# Fitting a helical minibinder to the quinol monooxygenase YgiN

A surface that mixes charged side chains, hydrophobic ones and exposed backbone asks a binder to satisfy several kinds of chemistry at once. This site on the quinol monooxygenase YgiN from Bacillales posed that problem across helices and a neighboring strand. All structures were computed, and every statement about binding is a prediction from a modeled interface, not a measurement.

Target sequence: MSKYSLLGKFTVQEGKRDTLTDILLKAAESMMNLDECQIYLVNISEVELNTVYVYEVWRDEEAHQASLTLEATQTLIKRAKPIITGMERICTLKTVGGKGV

Starting minibinder, 87 residues: GVEEVINLLKTGKEKNEATLFMYVVMELVELPDKDDYKKFNRLMQVVKENSKDGRLYRKIKKYSKRLLPESAKIKARESGKGPKKNQ

The binder engaged the target mainly through its helices 2 and 4. In each round, a script made substitutions in the parent sequence, the best design up to that point, and the variant was compared with that parent.

## The faces of helices 2 and 4

Round 1 combined p.Phe21Trp and p.Met22Trp in helix 2 and ranked worse. Binder Phe21 had rested against target Gln65 and Leu68, whereas Trp21 kept only Leu68. At position 22, tryptophan retained target Met87 but exchanged Leu68 for Ile77, and binder Leu67 lost target Gln74. The indole rings may have been too bulky, though neither was tested alone.

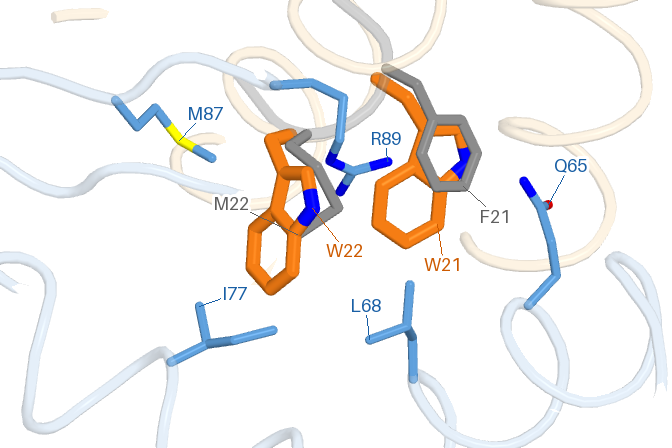
Substitutions p.Phe21Trp and p.Met22Trp near target Gln65, Leu68, Ile77 and Met87, with old side chains gray, new ones orange and target residues blue. Throughout, dashed lines are the polar contacts of just the one model drawn; only those that persist from model to model count as bonds in the text.

In round 2, p.Met22Arg was predicted to weaken binding greatly. The methionine had lain against target Leu68 and Met87, and the arginine variant could not be placed reliably. Burying a charge among these hydrophobic residues was probably costly.

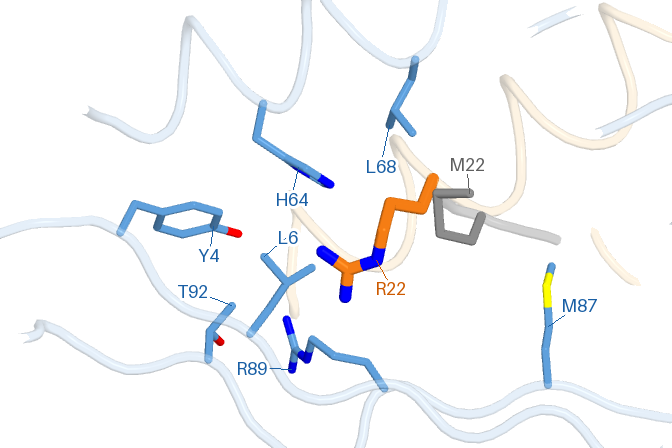
Substitution p.Met22Arg with target Leu68, Met87 and Arg89 among the surrounding residues.

Round 3 introduced p.Glu30Gln in helix 2, which was computed to be unfavorable. The glutamate had lain along target Lys81 and formed a salt bridge with it. The variant's binding mode was uncertain, but glutamine preserves the shape while removing the charge, suggesting that the charge mattered.

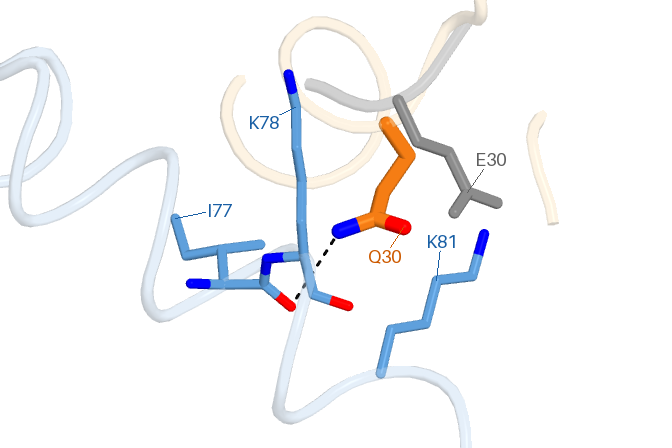
Substitution p.Glu30Gln beside target Ile77, Lys78 and Lys81.

With p.Tyr63Val in helix 4, round 4 ranked better and supplied a new parent sequence. The tyrosine had covered target Leu68 and Thr69, while valine only grazed Gln65 and Thr69. However, binder Val25 now reached target Leu68, Leu67 reached Thr69, and Met22 reached Arg89. Removing the ring may have let both helices settle closer.

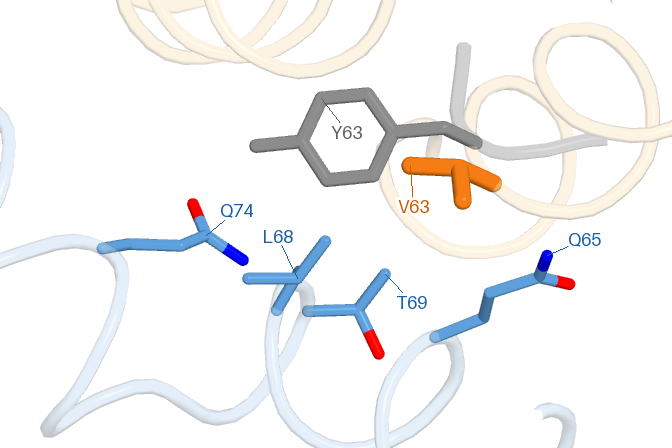
Substitution p.Tyr63Val near target Gln65, Leu68 and Thr69.

Round 5 joined p.Tyr23Phe, p.Val25Asp and p.Leu67Ile and ranked far worse, yielding no dependable model of the complex. In the parent, binder Tyr23 had hydrogen-bonded to the backbone of target Met87, Val25 had touched Leu68, and Leu67 had touched Thr69 and Gln74. Losing the hydroxyl, placing a carboxylate against leucine and adding β-branching within a helix could each have contributed.

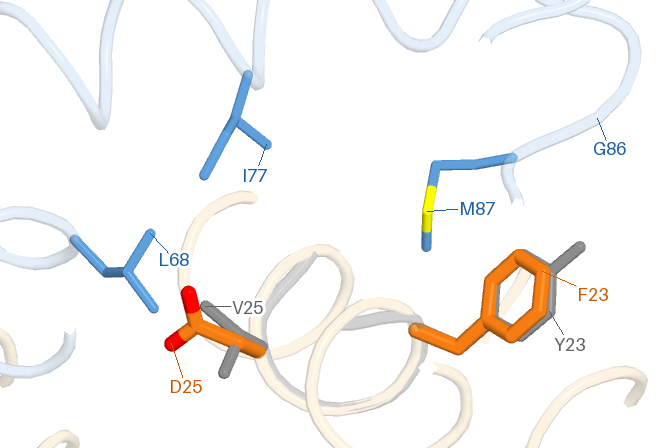
Substitutions p.Tyr23Phe and p.Val25Asp near target Leu68 and Met87, with the variant overlaid on the parent's pose.

The round 6 pair, p.Glu30Leu and p.Leu67Ala, was computed to be strongly unfavorable. Leu30 lay against target Lys78 and Lys81 but could not form a salt bridge, and binder Asp33 lost its bridge to Lys78. Ala67 gave up target Gln74 and scarcely reached Thr69. Charge pairing and packing declined together, so their effects could not be separated.

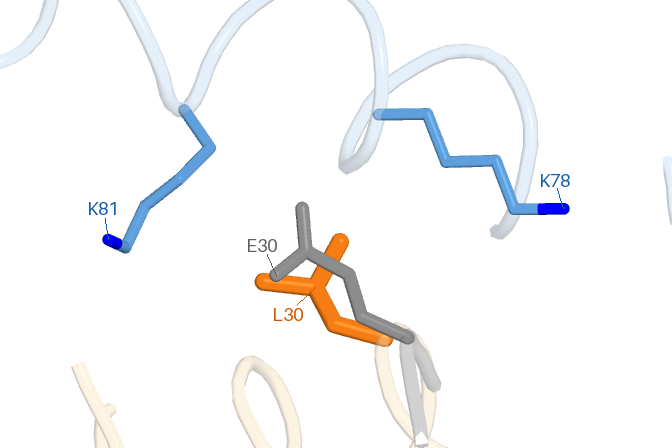
Substitution p.Glu30Leu facing target Lys78 and Lys81.

## The ends of helix 2 and the lysine patch

In round 7, p.Pro32Ala left the ranking essentially unchanged and was not retained. Alanine generally suits a helix better than proline, but neither residue made lasting contact with the target. Target Lys78 merely traded packing with binder Val29 for packing with Asp33.

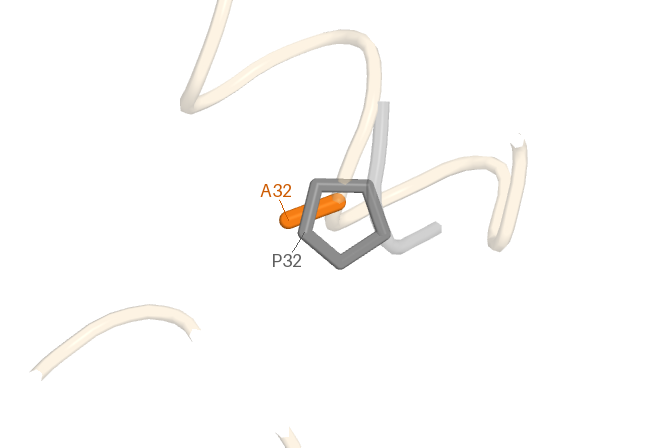
Substitution p.Pro32Ala, with no target residue near enough to show.

Round 8 made p.Ala18Gly, near the start of helix 2, which was predicted to strengthen binding and entered the parent sequence. The alanine had pressed on target Arg89, which glycine only brushed. Binder Thr19 gained packing with target Glu88 and Asp33 with Lys78, while Met22 exchanged Leu68 for Phe10. Deleting the methyl group perhaps let the helix sit more comfortably against the strand.

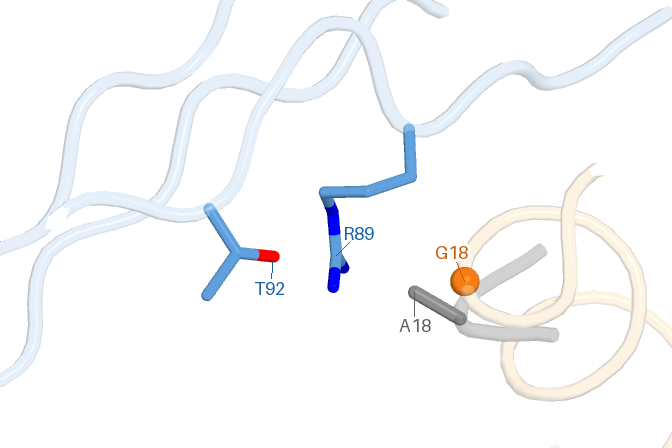
Substitution p.Ala18Gly near target Arg89 and Thr92.

The helix 2 substitution p.Glu27Ile ranked worse in round 9. A salt bridge to target Lys81 gave way to a glancing contact. Packing was also lost between binder Val25 and target Leu68, Asp33 and Lys78, and Val63 and Gln65. The glutamate may therefore have helped to position the binder as a whole.

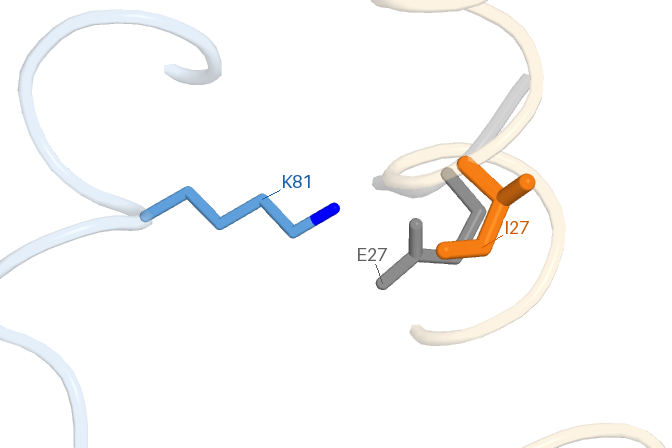
Substitution p.Glu27Ile beside target Lys81.

Round 10 brought together p.Glu27Lys, p.Glu30Lys and p.Lys59Leu, a set predicted to weaken binding severely. Both glutamates had paired with target Lys81, and Lys59 in helix 4 had paired with target Glu61. No trustworthy pose emerged, but the loss of these attractions, with new positive charges near Lys81, offered a plausible explanation.

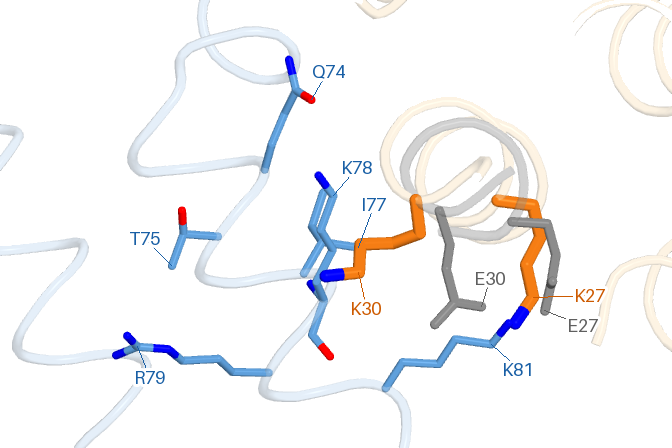
Substitutions p.Glu27Lys and p.Glu30Lys near target Lys78 and Lys81, with the variant superimposed on the parent's pose.

## Helix 3 and the far end of helix 4

In round 11, p.Arg42Glu was computed to be roughly neutral, and the parent sequence stood. Neither side chain at this helix 3 position engaged the target consistently, which probably explained why reversing the charge mattered so little.

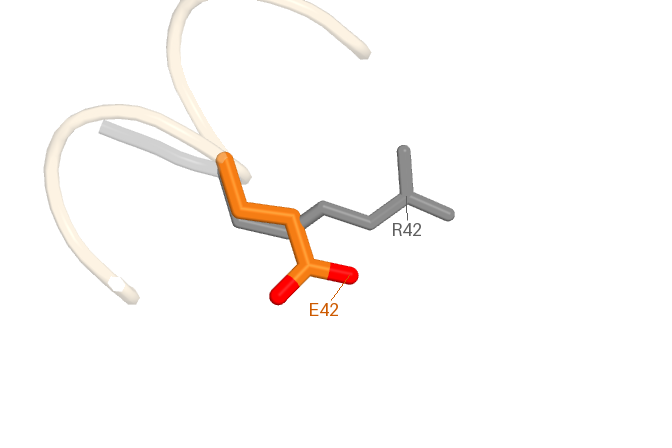
Substitution p.Arg42Glu, with no target residue within drawing range.

Round 12 combined p.Pro32Ala, p.Arg42Glu and p.Ser71Ile; it ranked better, and all three were carried forward. Positions 32 and 42 remained out of contact. In helix 4, Ile71 packed against target Gln74, which serine had not done. Binder Ile74 and Arg77 also engaged target Glu71, by packing and a salt bridge respectively, although Val29 lost target Lys78. Since the other substitutions had been neutral singly, the isoleucine was the likeliest contributor, but it was never tested alone.

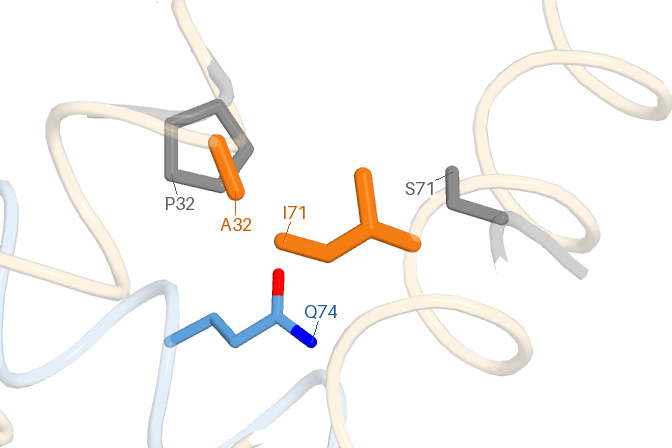
Substitutions p.Ser71Ile and p.Pro32Ala with target Gln74, the old binder overlaid on the new pose.

## Along the lysine patch and the target strand

For round 13, p.Glu30Arg was computed to be highly unfavorable. Arginine still lay along target Lys81, but a salt bridge had become a close approach of like charges. Together with the glutamine variant, this suggested that position 30 needed a negative charge and that packing could not replace it.

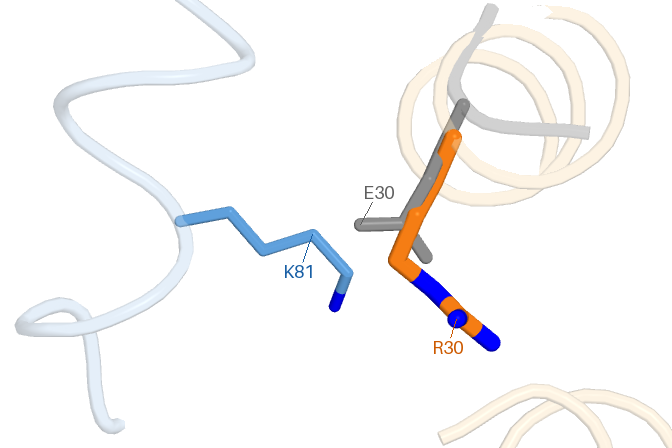
Substitution p.Glu30Arg next to target Lys81.

Round 14 tested p.Met22Lys, which was predicted to weaken binding. Lysine kept the methionine's contacts with target Met87 and Arg89 but exchanged Phe10 for Glu88, without forming a salt bridge. As with arginine, a charged group seemed poorly suited to this largely hydrophobic spot.

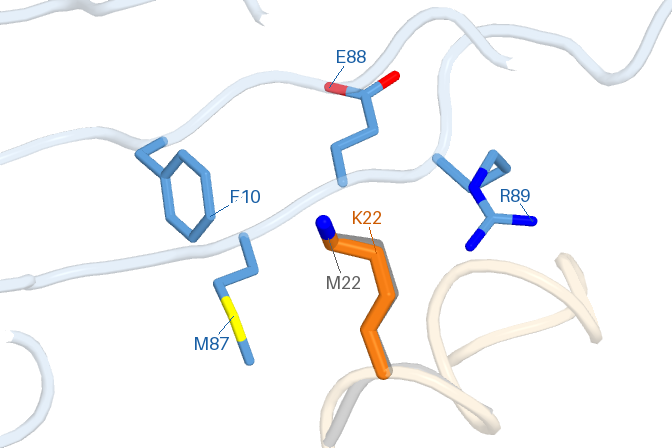
Substitution p.Met22Lys among target Phe10, Met87, Glu88 and Arg89.

The combination of p.Tyr23Trp, p.Glu27Tyr and p.Ile74Gly ranked worse in round 15. Trp23 preserved the hydrogen bond to the backbone of target Met87 and added packing on Gly86. Tyr27 leaned on target Lys81 without the salt bridge, Gly74 gave up target Glu71, and binder Ile71 lost target Gln74. These losses may have outweighed anything the tryptophan offered.

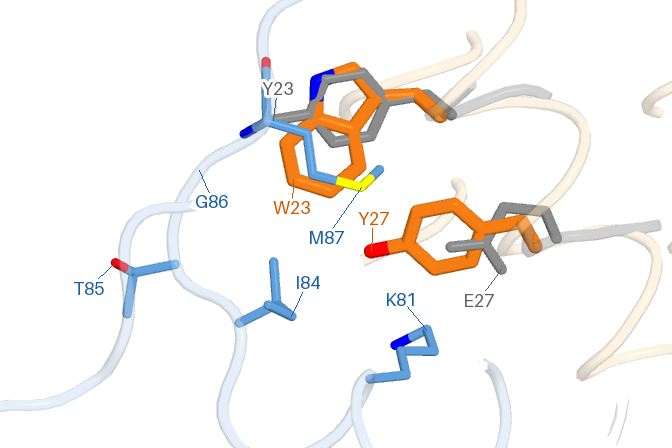
Substitutions p.Tyr23Trp and p.Glu27Tyr near target Lys81, Gly86 and Met87.

In round 16, p.Asn16Tyr was computed to be unfavorable. From the loop before helix 2, the asparagine had hydrogen-bonded to the backbone of target Arg89. Tyrosine made no persistent contact, probably because its long, rigid side chain could not reproduce that geometry.

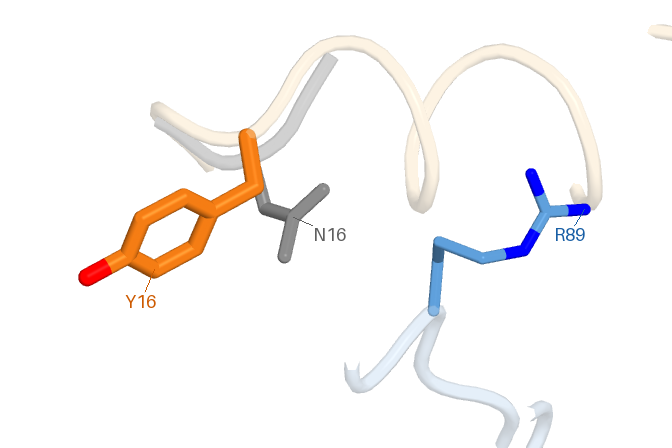
Substitution p.Asn16Tyr near target Arg89.

## The body of helix 4

Round 17 paired p.Ile60Leu with p.Pro69Lys, ranked better and became the parent sequence. Neither position touched the target steadily, before or after. Binder Glu70 gained target Thr69, and Met22 returned to target Leu68 while leaving Phe10 and Arg89. These shifts did not clearly explain the gain, although leucine and lysine both favor helices more than the residues they replaced.

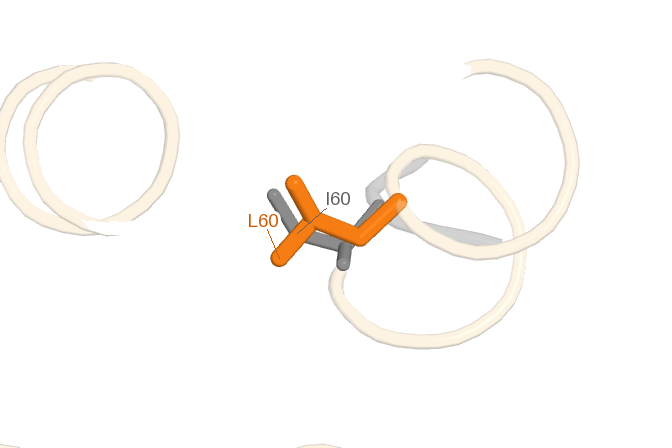
Substitution p.Ile60Leu, with no target residue close enough to appear.

## The complete interface

The round 17 design was the best overall. It ranked far better than the starting sequence, and its interface was modeled with confidence. It carried p.Ala18Gly, p.Pro32Ala, p.Arg42Glu, p.Ile60Leu, p.Tyr63Val, p.Pro69Lys and p.Ser71Ile.

Final sequence: GVEEVINLLKTGKEKNEGTLFMYVVMELVELADKDDYKKFNELMQVVKENSKDGRLYRKLKKVSKRLLKEIAKIKARESGKGPKKNQ

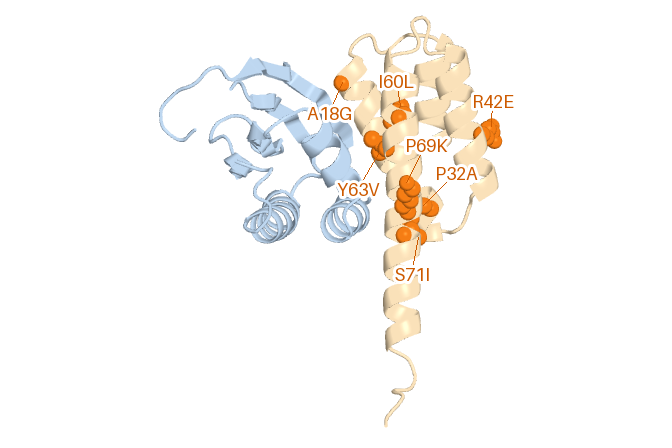
The final complex, with the target pale blue, the binder pale orange and side chains that differ from the start as orange spheres.

Above all, the predictions favored acidic residues at binder positions 27 and 30, facing target Lys81. Binder Asp33 paired with target Lys78 nearby, while binder Lys59, Lys62 and Arg77 answered target Glu61, Glu62 and Glu71, although these pairs were not tested individually.

Against target Leu68 and Met87, the models favored a flexible, uncharged methionine at binder position 22, flanked by hydrophobic Phe21, Val25 and Met26. The target's strand backbone took hydrogen bonds from binder Asn16 and Thr19 at Arg89, and from Tyr23 at Met87. Smaller side chains were preferred at binder positions 18 and 63. Helix-forming residues at 60 and 69 and isoleucine at 71 were favored within combinations, though the Ile71 contact did not persist in the final model.

The changes to avoid, according to these predictions, were neutral or positive residues opposite target Lys81, positive charge at binder position 22, paired tryptophans at 21 and 22, and loss of the backbone hydrogen bond made by Asn16.